# Designing a minibinder against a cold-shock protein

An exposed tryptophan marked the site on this target, a cold-shock protein from Alphaproteobacteria. Together with three phenylalanines, it formed an aromatic patch on the target's strands, bordered by loops bearing charged residues. The binder was a helical protein of 73 residues. All structures and effects on binding described here were computed, so they are plausible estimates and not measurements.

Target sequence: MIQKTGKIKWFDTAKGFGFVVDDQGGADILLHANVLRDFGLSSVVENSVIVAQTVETERGQQVTKIISLDLPDAQSVQSDMQIPQGDFSALPLLAARAKWFDKTKGFGFVNVFGSSDDIFLHVEVLRAYGMAELQQGEAIAIKISDGPRGKMVVEVRPWDFAAPR

Starting binder sequence: SRREEREIFRRFKASLYGNLREKGSDDLSDQNIYLAAFYYGREFFRENGASEAVFQRFLVLFKAELRARRAAQ

The binder faced the target's Trp100, Phe107, Phe109 and Phe120 with its first two helices and the loop between them. Each design made substitutions in the best binder so far, called the incumbent.

Design 1. Ser15, in the binder's first helix, was changed to Gln. The serine had only grazed the target's Lys105. This design came out behind the starting binder in the prediction. It could not be placed reliably on the target, and so faint an original contact offered little explanation for the loss.

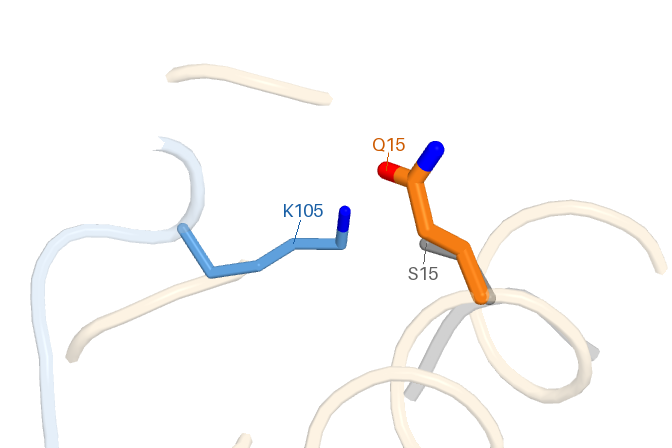
Ser15 to Gln is shown near target Lys105, with the variant laid onto the earlier pose, the old side chain in gray, the new one in orange and the target residue in blue. In every panel, a dashed line is a polar contact in that particular model; some don't hold up in repeat predictions, and the text doesn't count them.

Design 2. In the binder's second helix, Tyr39 was changed to His. The tyrosine had hydrogen-bonded to the backbone of target Gln82 and rested against Gln82, Phe120, His122 and Met152. The prediction put the design behind, with no dependable binding arrangement. Histidine's smaller, more polar ring probably could not both fill that space and reach the backbone.

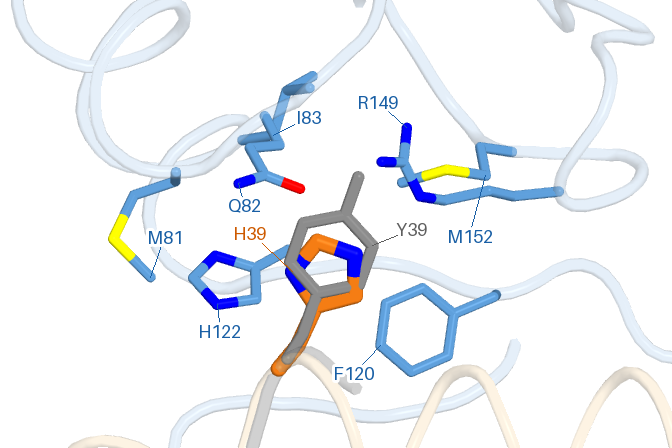
Tyr39 to His is shown among target residues including Gln82, Phe120, His122 and Met152.

Design 3. Three substitutions came together: Ser25 to Asp, Gln31 to His and Leu35 to Glu. The loop serine had hydrogen-bonded to target Trp100, while in the second helix Gln31 had touched target Arg149 and Gly150, and Leu35 target Phe120 and Arg149. The design fell far behind, and its position on the target was uncertain. A carboxylate against a phenylalanine ring was a plausible cost, though any of the three changes could have contributed.

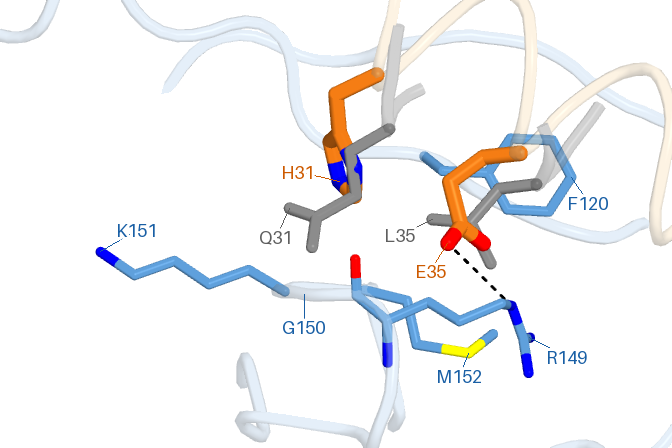
Leu35 to Glu and Gln31 to His are shown near target Phe120, Arg149 and Gly150.

Design 4. An aromatic run in the second helix was altered: Phe38 to Gln, Tyr39 to Trp and Tyr40 to Phe. On the target, Phe38 had met Gln82 and Arg149, Tyr39 the cluster around Phe120, and Tyr40 both Lys105 and Phe107. This combination came out far behind in the prediction. No trustworthy contacts emerged, but reshaping three neighbors at once probably spoiled the fit of the helix.

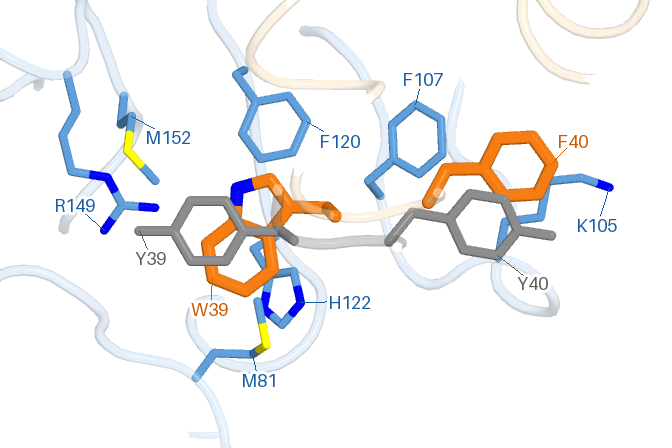
Tyr39 to Trp and Tyr40 to Phe are shown with target Lys105, Phe107, Phe120 and His122.

Design 5. Leu16, a first-helix residue that just brushed target Phe107, was changed to Arg. The result was far behind the incumbent, with no settled placement. The leucine may have mattered mainly for the binder's own packing, or the new charge may have been poorly tolerated beside the aromatic patch.

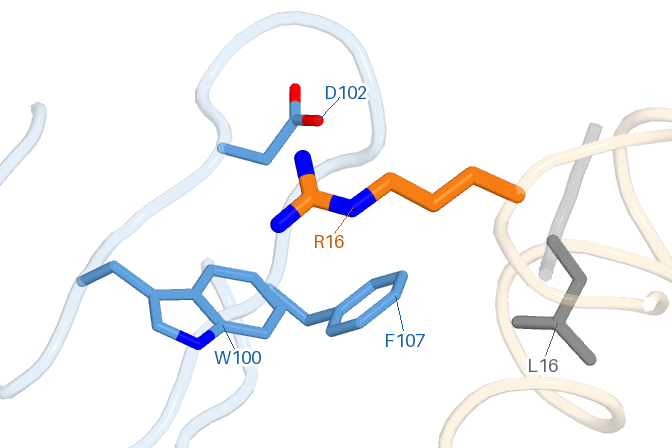
Leu16 to Arg is shown near target Trp100, Asp102 and Phe107.

Design 6. The binder's Leu35, which lay against target Phe120 and Arg149, was changed to Asn. The design came out behind, and the modelled complex was unreliable. Asparagine is roughly leucine's shape but polar, so this single substitution suggested that the surface over target Phe120 preferred a hydrophobic partner.

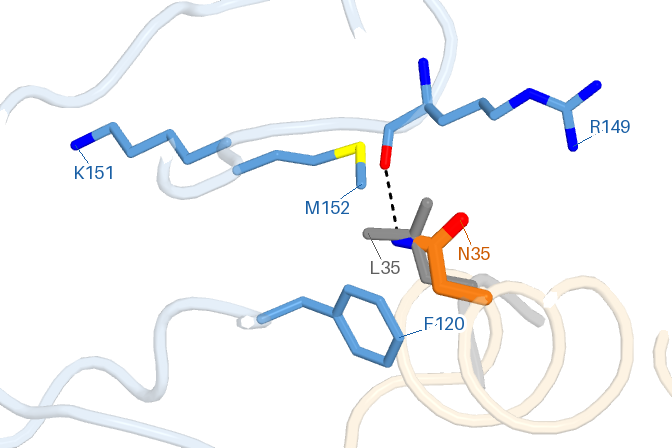
Leu35 to Asn is shown with target Phe120, Arg149, Lys151 and Met152.

Design 7. Asp27 to Glu and Leu28 to Phe in the loop were combined with Ala36 to Met in the second helix. Asp27 had sat near the similarly charged target Asp118, Leu28 against target Phe109 and Asp118, and Ala36 against target Phe107. The prediction left this design far behind, without a clear docking position. All three side chains grew, making crowding a reasonable guess, and the glutamate kept the negative charge.

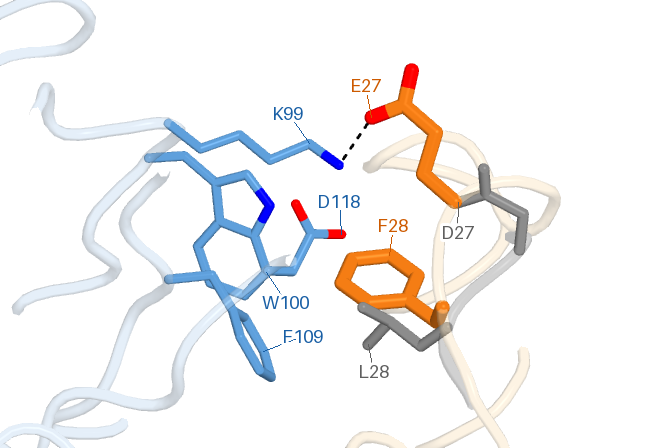
Leu28 to Phe and Asp27 to Glu are shown with target Lys99, Trp100, Phe109 and Asp118.

Design 8. The substitutions were Leu16 to Ala, Tyr40 to Phe and Arg46 to Ser. Leu16 had lightly touched target Phe107, Tyr40 had leaned on target Lys105 and Phe107, and Arg46, further along the second helix, had no lasting target contact. The design finished far behind and could not be positioned with confidence. Losing the leucine's bulk or the tyrosine's hydroxyl might have hurt, but the three effects could not be separated.

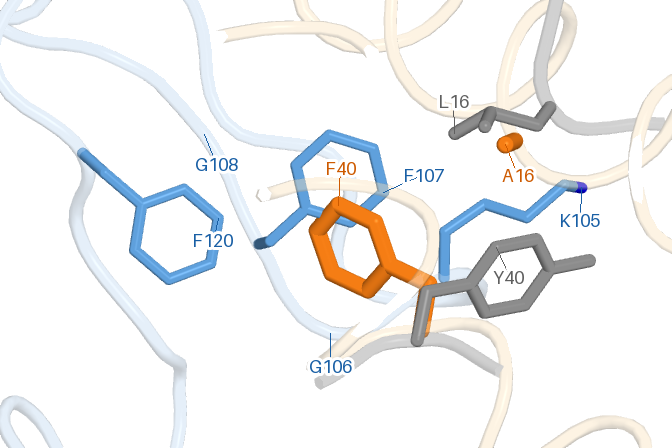
Tyr40 to Phe and Leu16 to Ala are overlaid on the earlier pose, near target Lys105, Phe107 and Phe120.

Design 9. The binder's Ala36, whose methyl group met target Phe107, was changed to Gly. The design came out about level with the incumbent and was not kept. Gly36 only skimmed target Phe107 and Phe120, and binder Leu20 lost its contact with Phe107. The methyl group apparently contributed little overall.

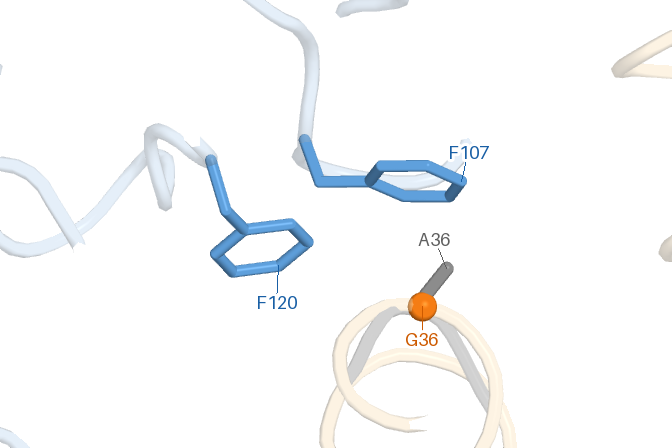
Ala36 to Gly is shown beside target Phe107 and Phe120.

Design 10. Leu28 to Val, Leu35 to Tyr and Tyr40 to Phe were made together. The old residues had each covered a target phenylalanine: Phe109, Phe120 and Phe107, respectively. In the prediction the design trailed far behind, with no reliable bound arrangement. Shortening one leucine and enlarging the other may have made the contact surface uneven, although the missing Tyr40 hydroxyl was also a candidate.

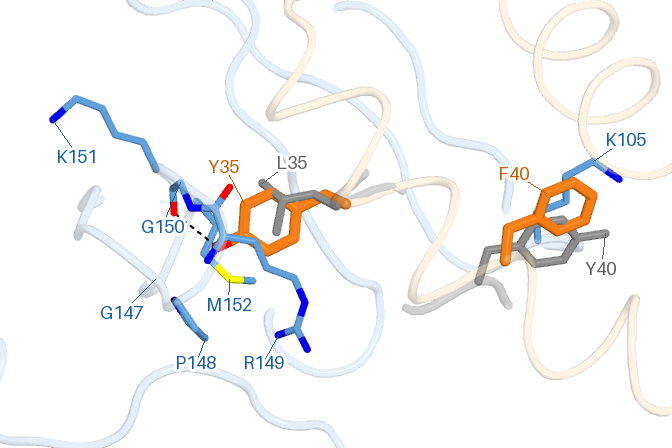
Leu35 to Tyr and Tyr40 to Phe are shown with target Lys105 and the stretch from Gly147 to Met152.

Design 11. Leu20, in the first helix, was changed to Phe. The leucine had rested on target Trp100 and Phe107. This design came out far ahead in the prediction and became the incumbent. Phe20 kept the same partners, and binder Gln31 gained a hydrogen bond to the backbone of target Lys151. A broad, flat ring probably matched the aromatic patch better than a branched chain, and the distant hydrogen bond hinted that the binder had seated itself slightly differently.

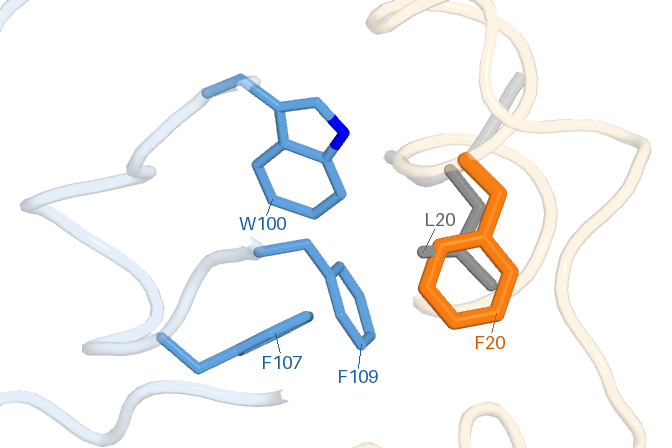
Leu20 to Phe is shown with target Trp100, Phe107 and Phe109.

Design 12. With Phe20 carried forward, the second helix received Gln31 to Met, Leu35 to Val and Tyr40 to Phe. Gln31 had bonded to the target's Lys151 backbone, Leu35 had touched target Phe120, Arg149 and Gly150, and Tyr40 target Lys105 and Phe107. The design landed far behind the new incumbent, its placement unresolved. Methionine could not replace the amide's hydrogen bond, and valine is shorter than leucine and less suited to helices, but no single cause was established.

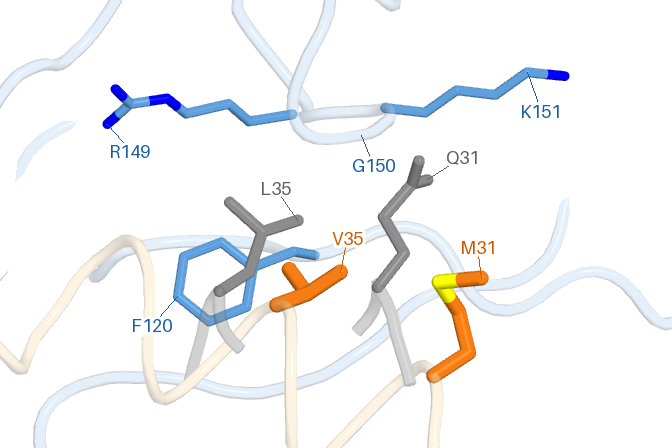
Leu35 to Val and Gln31 to Met are shown with target Phe120, Arg149, Gly150 and Lys151.

Design 13. Ser15 to Asp and Tyr17 to Phe in the first helix were joined by Glu43 to Arg in the second. Ser15 had grazed target Lys105, and the other two had no consistent target contact. The prediction placed this design ahead, making it the incumbent. Asp15 formed a salt bridge with target Lys105, Arg43 lay against that lysine and hydrogen-bonded to the backbone of target Thr104, and binder Tyr40 gained a hydrogen bond to the same lysine. Phe17 stayed off the interface. The polar network around Lys105 likely explained the gain, though no substitution could be credited alone.

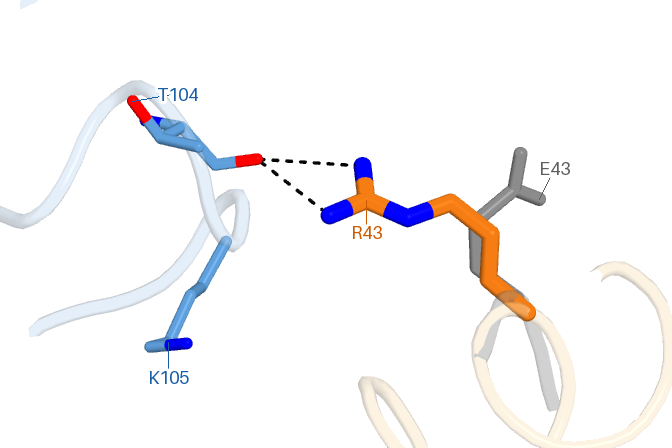
Glu43 to Arg is shown beside target Thr104 and Lys105.

Design 14. The updated incumbent received Phe9 to Arg and Lys13 to Arg in the first helix, and Glu65 to Tyr in the third. None of the old residues had steadily touched the target. The design came out behind. The new residues made no lasting contacts either, so the interface did not explain the result, and an effect on the binder's own fold was one possibility.

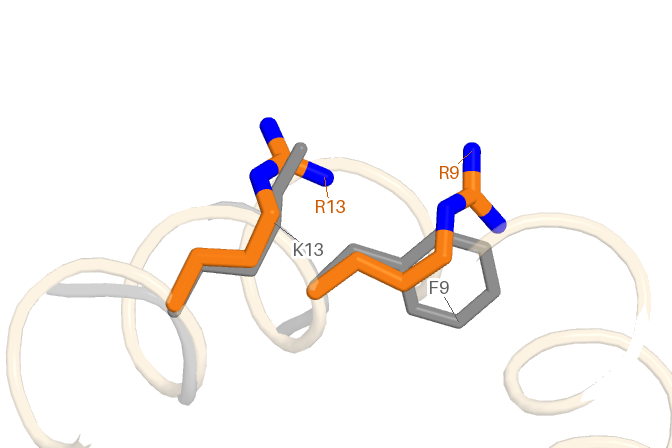
Phe9 to Arg and Lys13 to Arg are shown with the old binder laid onto the new pose and no target residue near enough to draw.

Design 15. This design combined Tyr39 to Asn, Tyr40 to Phe and Arg46 to Phe. In the incumbent, Tyr39 hydrogen-bonded to the target's Gln82 backbone, Tyr40 bonded to target Lys105, and Arg46 by now formed a salt bridge with target Asp80. It dropped far behind in the prediction, yielding no credible complex. The groups responsible for those polar contacts had all been removed, along with the ring at position 39, and their combined loss was the likely cause.

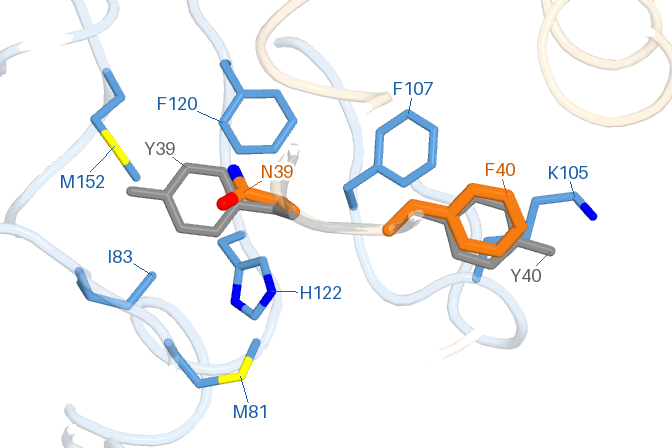
Tyr39 to Asn and Tyr40 to Phe are overlaid on the earlier pose, near target Lys105, Phe107, Phe120 and His122.

Design 16. Tyr34 to Glu, Phe38 to Asp and Arg42 to His altered one flank of the second helix. Tyr34 had touched target Arg149, Phe38 target Gln82 and Arg149, and Arg42 had just reached target Asp80 and Gln82. The design came out far behind, with its orientation in doubt. Acids might seem natural partners for an arginine, but aromatic rings also pack well against that side chain, and here they may have served better.

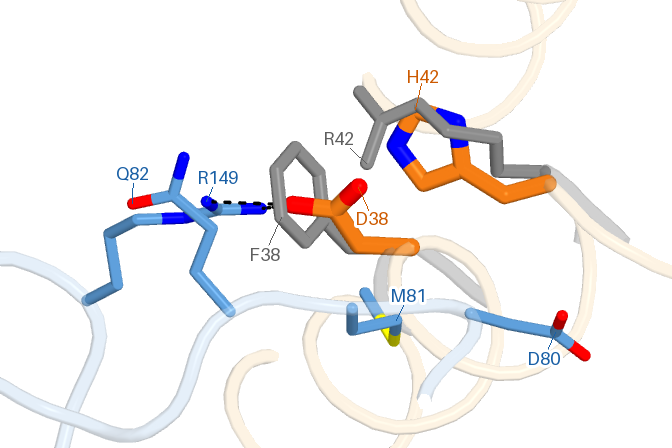
Phe38 to Asp and Arg42 to His are shown with target Asp80, Met81, Gln82 and Arg149.

Design 17. Arg10, a first-helix residue with no regular target contact, was changed to Ala. The prediction was essentially unchanged, and the incumbent stayed. Ala10 also remained clear of the target, and since alanine suits helices, the exchange presumably cost the fold little.

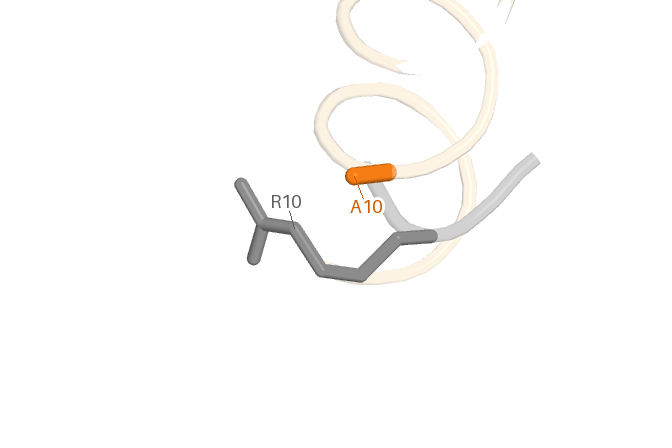
Arg10 to Ala is shown with no target residue close enough to draw.

Design 18. Asn19, which lay in the first helix against target Lys105, was changed to Tyr. The design came out far behind in the prediction. Yet Tyr19 touched target Trp100, Asp102 and Lys105 and hydrogen-bonded to Asp102, so the contacts did not account for the loss. The large ring may have strained the fit nearby. Added contacts were evidently no guarantee of a better design.

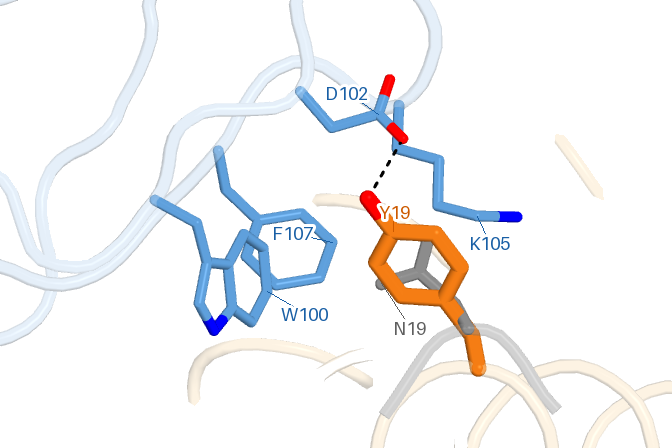
Asn19 to Tyr is shown with target Trp100, Asp102, Lys105 and Phe107.

Design 19. The second helix's aromatic run received Phe38 to Tyr, Tyr39 to Asn and Tyr40 to Asn. On the target, Phe38 had adjoined Gln82 and Arg149, Tyr39 had nestled among Gln82, Ile83, Phe120, His122 and Met152, and Tyr40 had engaged Lys105 and Phe107. The result was far behind, and no firm placement emerged. Two short amides probably could not cover the surface that the tyrosines had occupied.

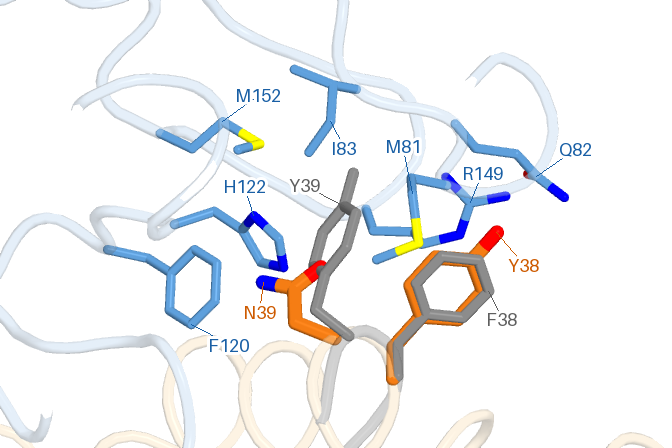
Tyr39 to Asn and Phe38 to Tyr are overlaid on the earlier pose, near target Gln82, Phe120, His122 and Arg149.

The best binder overall was design 13, which came out far ahead of the start and had a confidently predicted interface. It carried Leu20 to Phe from design 11, together with Ser15 to Asp, Tyr17 to Phe and Glu43 to Arg.

Final binder sequence: SRREEREIFRRFKADLFGNFREKGSDDLSDQNIYLAAFYYGRRFFRENGASEAVFQRFLVLFKAELRARRAAQ

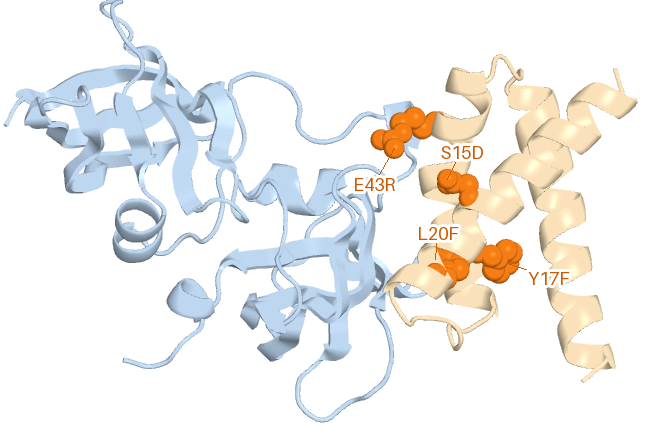
The whole final complex is shown with the target in pale blue, the binder in pale orange and the side chains that differ from the start as orange spheres.

The predictions favored a binder that covered the target's aromatic patch with closely fitting hydrophobic side chains. Single substitutions gave the clearest evidence: Phe over Leu at binder position 20, against target Trp100 and Phe107; Leu over Asn at 35, against target Phe120; and Tyr over His at 39, where the side chain also reached the target's Gln82 backbone. A small residue, Ala or Gly, sufficed at 36. Binder Leu28, Tyr34, Phe38 and Tyr40 extended this surface. Every design that replaced one of them fell far behind, though always with other substitutions present.

Around the patch, the predictions favored complementary polar groups. Binder Asp15, Tyr40 and Arg43 surrounded target Lys105, while Ser25 bonded to target Trp100, Gln31 and Asn32 bonded to the target's backbone, and Arg46 paired with target Asp80. The predictions disfavored Gln at binder position 15, Arg at 16 and Tyr at 19, as well as combinations that traded the second helix's interface rings for smaller polar side chains. Even away from the interface, where Ala was tolerated at position 10, a set of substitutions could put a design behind.